Editing a nanobody against an HxlR family regulator

The target is an HxlR family transcriptional regulator from Mycobacteroides immunogenum, possibly just one domain of it.

Target sequence: MRDCSITNALDVIGERWTLVALREIMLGNRRFDEIVRNTGASRDILATRLRKLVDAGVLEKLQYEEHPPRYEYLLTESGLALRPVLFELMVWGDKYVTTGPPPSVWEHDCGSTLRAHPVCESCGEVITFDDVTPRRLGRVR

Starting nanobody, numbered sequentially rather than by an antibody scheme: QVQLQESGGGLVQPGGSLRLSCAASGSNIKNFDAGWYRQPPGKQREWVATIRVGGSINYADSVKGRFAISRDNAKNTVYLQMNDLKPEDTAVYYCNAVTDTFLSWGQGTQVTVSS

Predicted starting complex, target first:
Amino acid sequence: MRDCSITNALDVIGERWTLVALREIMLGNRRFDEIVRNTGASRDILATRLRKLVDAGVLEKLQYEEHPPRYEYLLTESGLALRPVLFELMVWGDKYVTTGPPPSVWEHDCGSTLRAHPVCESCGEVITFDDVTPRRLGRVR
Amino acid sequence: QVQLQESGGGLVQPGGSLRLSCAASGSNIKNFDAGWYRQPPGKQREWVATIRVGGSINYADSVKGRFAISRDNAKNTVYLQMNDLKPEDTAVYYCNAVTDTFLSWGQGTQVTVSS
């Protein structure tokens, strides 16, 4: 298998239900029962996915009440870094898969529907990926 | 991202009081839930108190009636008033800030209750 950070990321987030569970948490649905209800995932599958995300440091599970004990799932810094990834996945899905109007939109603080492009940090230009060359590919082992 | 800095820890005798402060920068505390957690020596971090954006407050049983969480929006600071301190309250105390999706932790402040 090629040594690849995408492969490494998929080992954490590449299973069915994982990204949609993260989507729910990013929408503020942080309790187990809310995530189950809104995703439609089985409770056993969802529990496994959330535990894996906690173990990988993408989420923290934190108590906020004692009687009964109640917990929330919260994004860590690494979990929050997946928000742009989910946004671009939604954009791709809206354009190429979803029929009809987009089911959800994100709004920027400027008041507009969010539209975003990656930029090169060195020069500030918008990346079209026609002007990008991969250089050091991971080795196949 | 909000940055958090705890202060006010120290050494205190049993029955004494301390007030911990959690100063926030980079965002207004009115926009996030806040909490205090503690890690006693050799134990896992445990929940102490939470104050929600809407003002609702919850405490762990072990501290209810002795500790009070509050927030001062003008100073952008969350407090934990700790009264009637006991040796079992000895721990590193951490504050956190929670938005709808994001969690940020302070670096912690040591509280030691000992004669």

All the structures and binding effects that follow are computed predictions, and none has been measured.

1. Q: Compare the starting design with a variant carrying D33->G in CDR1 and F102->M in CDR3: which is predicted to bind more tightly? A: The starting design. There, the binder's D33 forms a salt bridge with R30 on a target loop, and its F102 rests against L80 on a target helix. The variant has no reliable modelled position on the target. Glycine removes the charge and methionine replaces a rigid ring with a flexible chain, so either edit could be responsible.

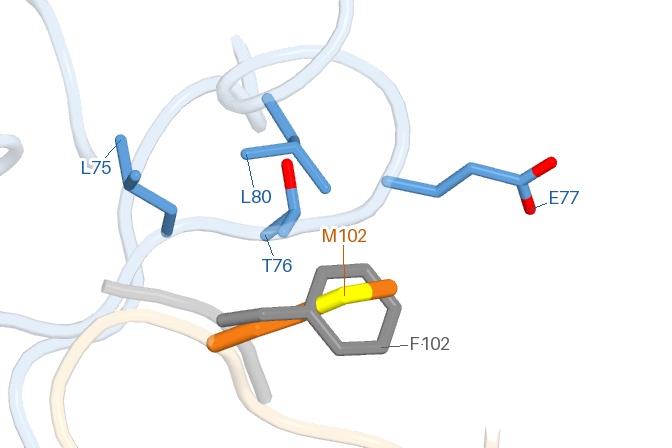
F102->M near the target's L75, T76, E77 and L80, with the old side chain in gray, the new one in orange and target residues in blue. These views use one predicted model apiece and draw its polar contacts as dashes; some don't hold up in repeat predictions, and the text doesn't count them.

2. Q: True or false: relative to the best design so far, L103->M in CDR3 is predicted to favor binding. A: False; it is predicted to disfavor binding. The binder's L103 lies against the target's strand residues E60, L62 and L74, and makes a backbone-to-backbone hydrogen bond with the target's L75. With methionine, the complex cannot be modelled with confidence. Both side chains are hydrophobic, so this spot may depend on leucine's compact, branched shape.

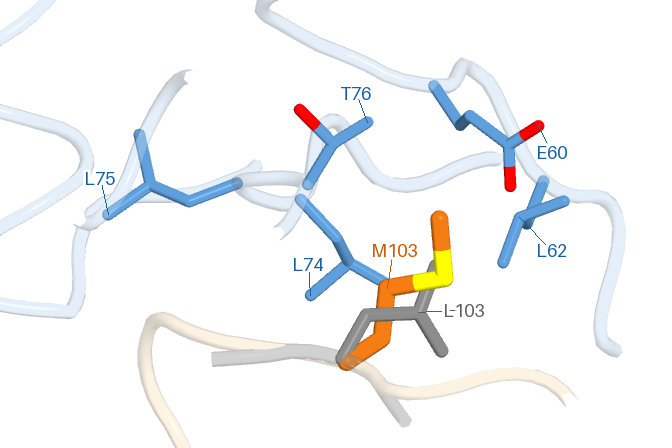
L103->M beside the target's E60, L62, L74 and L75.

3. Q: Is F102->V, in CDR3, predicted to strengthen or weaken binding? A: It is predicted to weaken it. The binder's phenylalanine reaches the target's L80, while the valine variant settles into no dependable binding arrangement. Valine is much shorter and branches close to the backbone, so it probably cannot cover the same surface. This shows that an edit at 102 can be costly by itself, although it does not settle what happened in step 1.

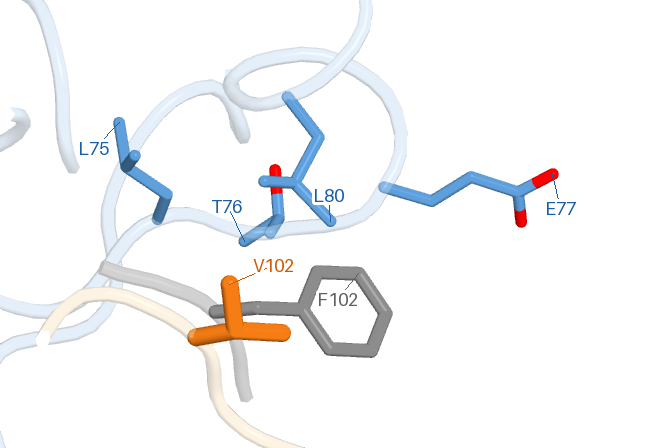
F102->V with the target's L75, T76, E77 and L80.

4. Q: Is L103->P, in CDR3, expected to be a gain-of-affinity edit? A: No, it reduces predicted affinity. No trustworthy complex emerges, so we reason from what leucine provides. Proline is too short to reproduce its packing on the target's L62 and L74. It also lacks a backbone NH and restricts the chain's shape, which could upset the pairing with the target's L75.

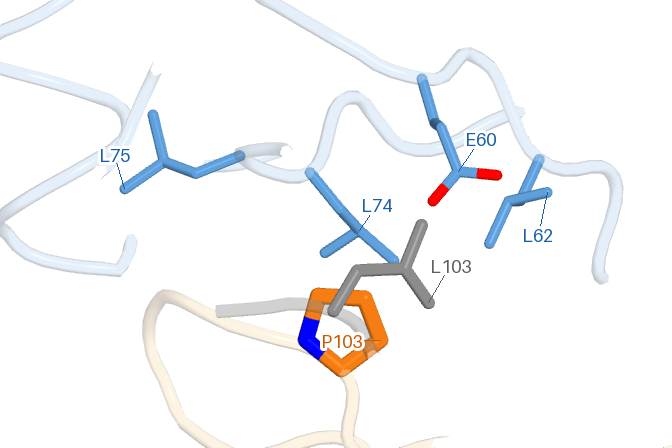
L103->P next to the target's E60, L62, L74 and L75.

5. Q: Compare the T50->L variant, edited in CDR2, with the best design so far: which is predicted to bind more tightly? A: Neither; they look equivalent. The binder's T50 only grazes the target's Y64, and the longer leucine does pack against that ring. A hydrophobic side chain is a reasonable partner for an aromatic face, but the added contact brings no clear benefit, and T50 stays.

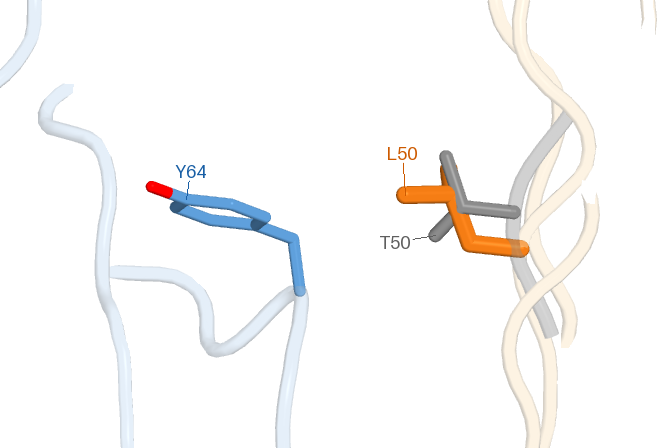
T50->L beside the target's Y64.

6. Q: True or false: D100->Q in CDR3 would favor binding in the model. A: False; predicted binding is essentially unaffected. The binder's D100 hydrogen-bonds to the target's R30 through its backbone, and glutamine keeps that bond, which suggests that it does not need a negative side chain. Glutamine also hydrogen-bonds to the backbone of the target's L27, and the binder's W105 gains packing on the target's E60. These additions yield no net advantage, so the starting sequence remains the best design so far.

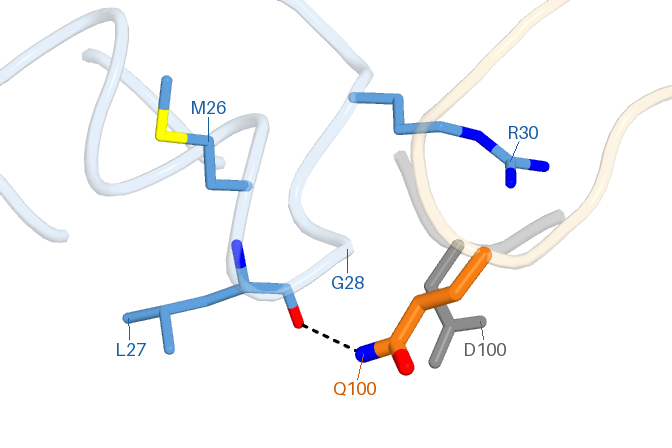
D100->Q near the target's M26, L27, G28 and R30.

7. Q: Are T101->E and L103->P, made together in CDR3, predicted to strengthen or weaken binding? A: They are predicted to weaken it. The binder's T101 packs against the target's M26 and L75 and, like its L103, pairs backbone to backbone with L75. The variant cannot be placed reliably on the target. A charged glutamate might sit poorly among those nonpolar side chains, but the proline is already harmful alone in step 4, so we learn little about glutamate itself.

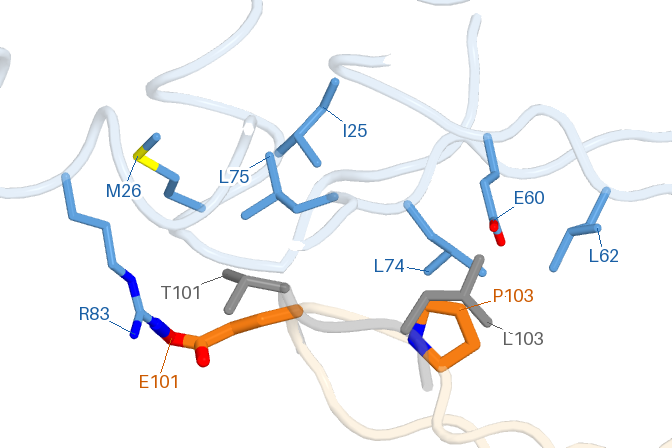
T101->E and L103->P among the target's I25, M26, L62, L74 and L75.

8. Q: Do N96->R and L103->G, both in CDR3, give a predicted gain in affinity? A: No, predicted affinity falls. The binder's N96 only brushes the target's L62, whereas its L103 packs on that residue and on E60 and L74. After the edits, the binding geometry is uncertain. Glycine removes the packing side chain and loosens the backbone, which fits the other losses at 103. A long, charged arginine might also be unwelcome near L62, and this step cannot separate those effects.

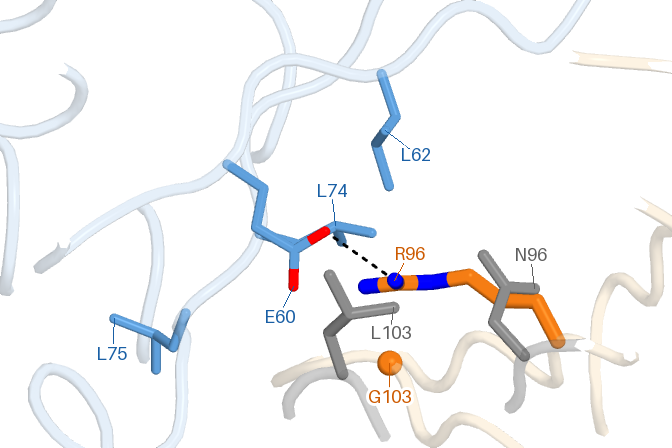
N96->R and L103->G with the target's E60, L62, L74 and L75.

9. Q: Compare the R52->M variant, edited in CDR2, with the best design so far: which has the tighter predicted binding? A: The best design so far. The binder's R52 packs on the target's Y64 and forms a salt bridge with its E72, while lying close to the target's positively charged R30 and R31. Methionine would relieve that repulsion, yet it gives no convincing model of the complex. The likely lesson is that the bridge to E72, perhaps with arginine's fit against Y64, is worth more than the repulsion costs.

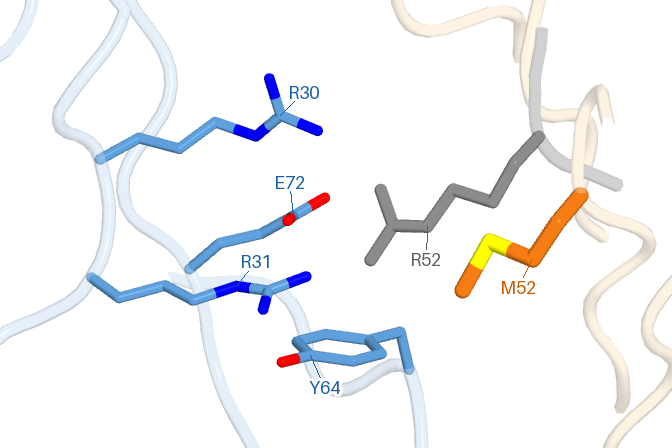
R52->M among the target's R30, R31, Y64 and E72.

10. Q: True or false: T101->I in CDR3 is expected to favor binding. A: False; predicted binding stays about the same. Isoleucine keeps threonine's packing on the target's M26 and L75, along with the backbone bond to L75, and also reaches the target's I25 and R83. The binder's W105 again picks up contact with the target's E60. The site evidently accepts a larger, nonpolar side chain without rewarding it, and T101 is retained.

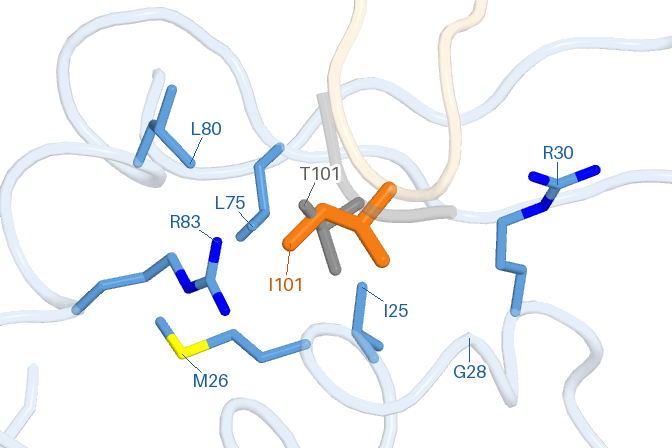
T101->I near the target's I25, M26, L75 and R83.

11. Q: Are F32->D in CDR1 and V98->I in CDR3 together predicted to strengthen or weaken binding? A: They are predicted to strengthen it, and both are carried forward into the new best design so far. The binder's position 32 has no lasting contact with the target before or after, and I98 packs on the target's L74 just as V98 does. The new contacts appear further along CDR3: T101 hydrogen-bonds to the backbone of the target's I25 and meets its G28, while F102 gains contact with its T76. Isoleucine's extra carbon may reseat the loop, or the aspartate may act indirectly, but neither edit is tested alone and the credit belongs to the pair.

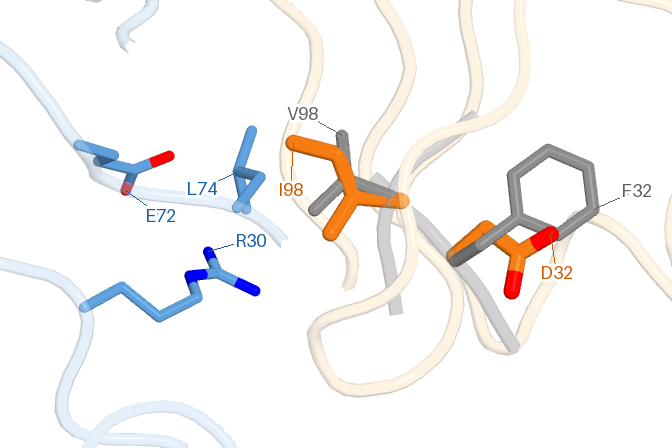
F32->D and V98->I with the target's R30, E72 and L74.

12. Q: Is the combination of D33->G in CDR1 and R52->N in CDR2 predicted to gain affinity? A: No, it lowers predicted affinity. Neither new residue keeps a stable contact with the target. The salt bridges from the binder's D33 to the target's R30 and from its R52 to the target's E72 disappear, as does the packing on Y64. In CDR3, D100 also loses its backbone bond to the target's R30, and T101 its contact with G28. Short, neutral residues seem unable to serve this charged patch. That agrees with step 9 for R52, although the share owed to D33 remains unknown.

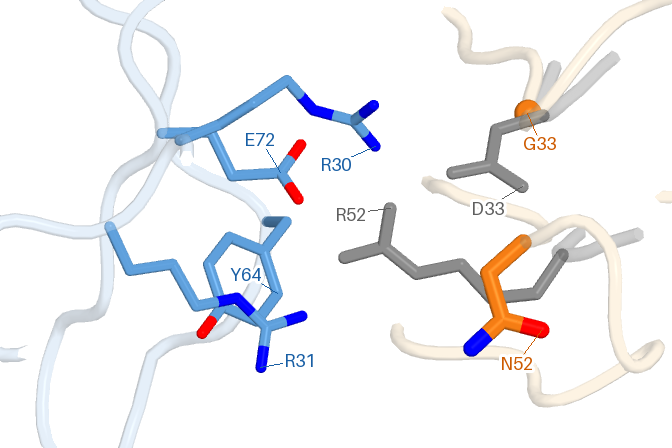
D33->G and R52->N near the target's R30, R31, Y64 and E72.

13. Q: Now that the binder carries D32 and I98, compare its L103->M variant with the best design so far: which is predicted to bind more tightly? A: The best design so far, by a wide margin. Leucine still packs on the target's E60, L62 and L74 and pairs with the backbone of L75, and methionine once more leaves the model without a credible complex. Seeing this CDR3 edit do harm in both backgrounds strengthens the inference that the site selects for shape as well as hydrophobicity.

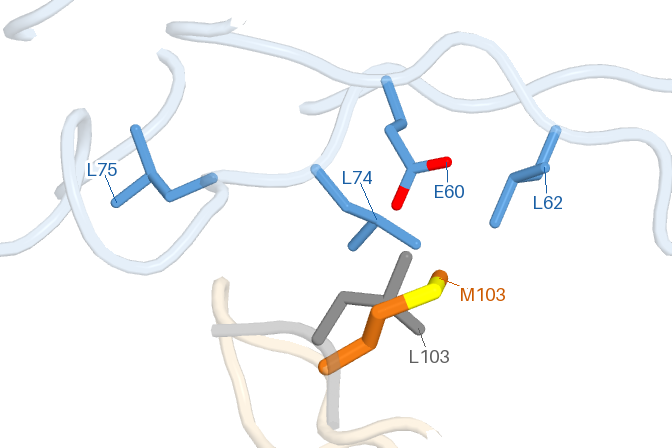
L103->M with the target's E60, L62, L74 and L75.

14. Q: True or false: relative to the best design so far, T101->S in CDR3 is predicted to favor binding. A: True, and the predicted gain is large, so S101 is carried forward. Serine is threonine without its methyl group. It keeps the hydrogen bond to the backbone of the target's I25, the backbone pairing with L75 and the packing on I25 and R30, but no longer packs on G28 or L75. Elsewhere, the binder's D100 loses its backbone bond to the target's R30, and its D33 comes near the like-charged target E72. These contacts do not explain the gain. A smaller side chain may let the loop settle more comfortably while keeping its hydroxyl, but simple crowding is doubtful, since the earlier background tolerates isoleucine.

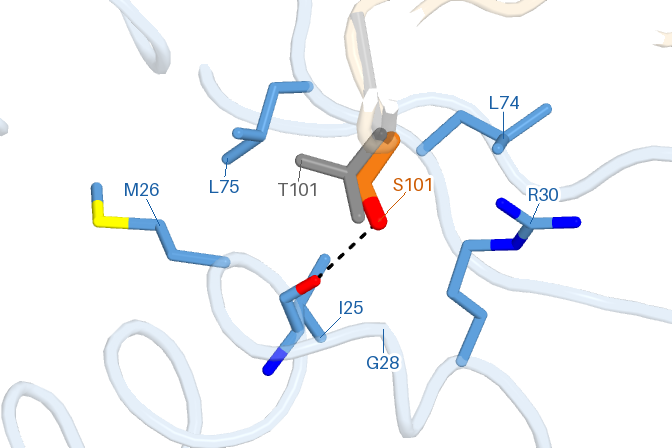
T101->S among the target's I25, G28, R30 and L75.

15. Q: Are D100->K and F102->Y, both in CDR3, predicted to strengthen or weaken binding? A: Neither; predicted binding stays about the same, and the edits are not kept. By now the binder's D100 makes only a glancing contact with the target's R83, and lysine finds no consistent partner. The binder's F102 lies across the target's L75, T76, E77 and L80, and tyrosine preserves that packing except at E77. Unless the edits offset each other, this suggests that charge matters little at 100 and that another aromatic ring can serve at 102.

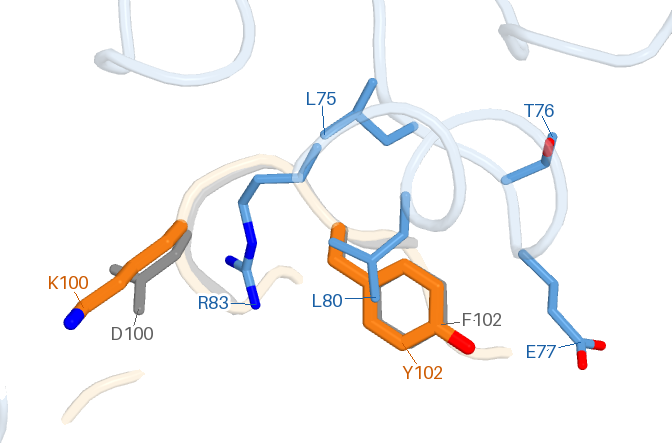
D100->K and F102->Y near the target's L75, T76, E77, L80 and R83.

The best design overall comes from step 14 and carries F32->D, V98->I and T101->S. It is predicted to bind far better than the starting design, though confidence in its modelled interface is only moderate.

Final sequence: QVQLQESGGGLVQPGGSLRLSCAASGSNIKNDDAGWYRQPPGKQREWVATIRVGGSINYADSVKGRFAISRDNAKNTVYLQMNDLKPEDTAVYYCNAITDSFLSWGQGTQVTVSS

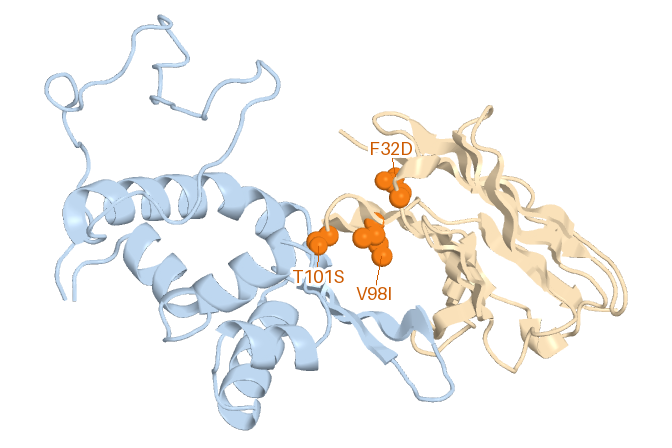
The whole final complex, with the target in pale blue, the binder in pale orange and the side chains changed by F32->D, V98->I and T101->S as orange spheres.

So what does this target want from a binder? The predictions favor a CDR3 that pairs with the backbone of the target's L75 through positions 101 and 103. They favor leucine at 103 against the target's L62 and L74, an aromatic ring at 102 against its L80, and serine at 101, hydrogen-bonded to the backbone of its I25. Isoleucine at 98, on the target's L74, is favored together with aspartate at 32.

On the charged patch, the predictions favor keeping the binder's R52 opposite the target's E72 and, less certainly, its D33 opposite R30. The framework also contributes, though no step tests it: the binder's Y37 lies on the target's L62, R45 and W105 meet E60, W47 covers Q63 through E66, and D61 hydrogen-bonds to E66 and H67.

The predictions argue against replacing L103, even with methionine, against shrinking F102 to valine, and against removing the charge at 52. Extra contacts from positions 50, 100 or 101 bring no clear predicted gain by themselves.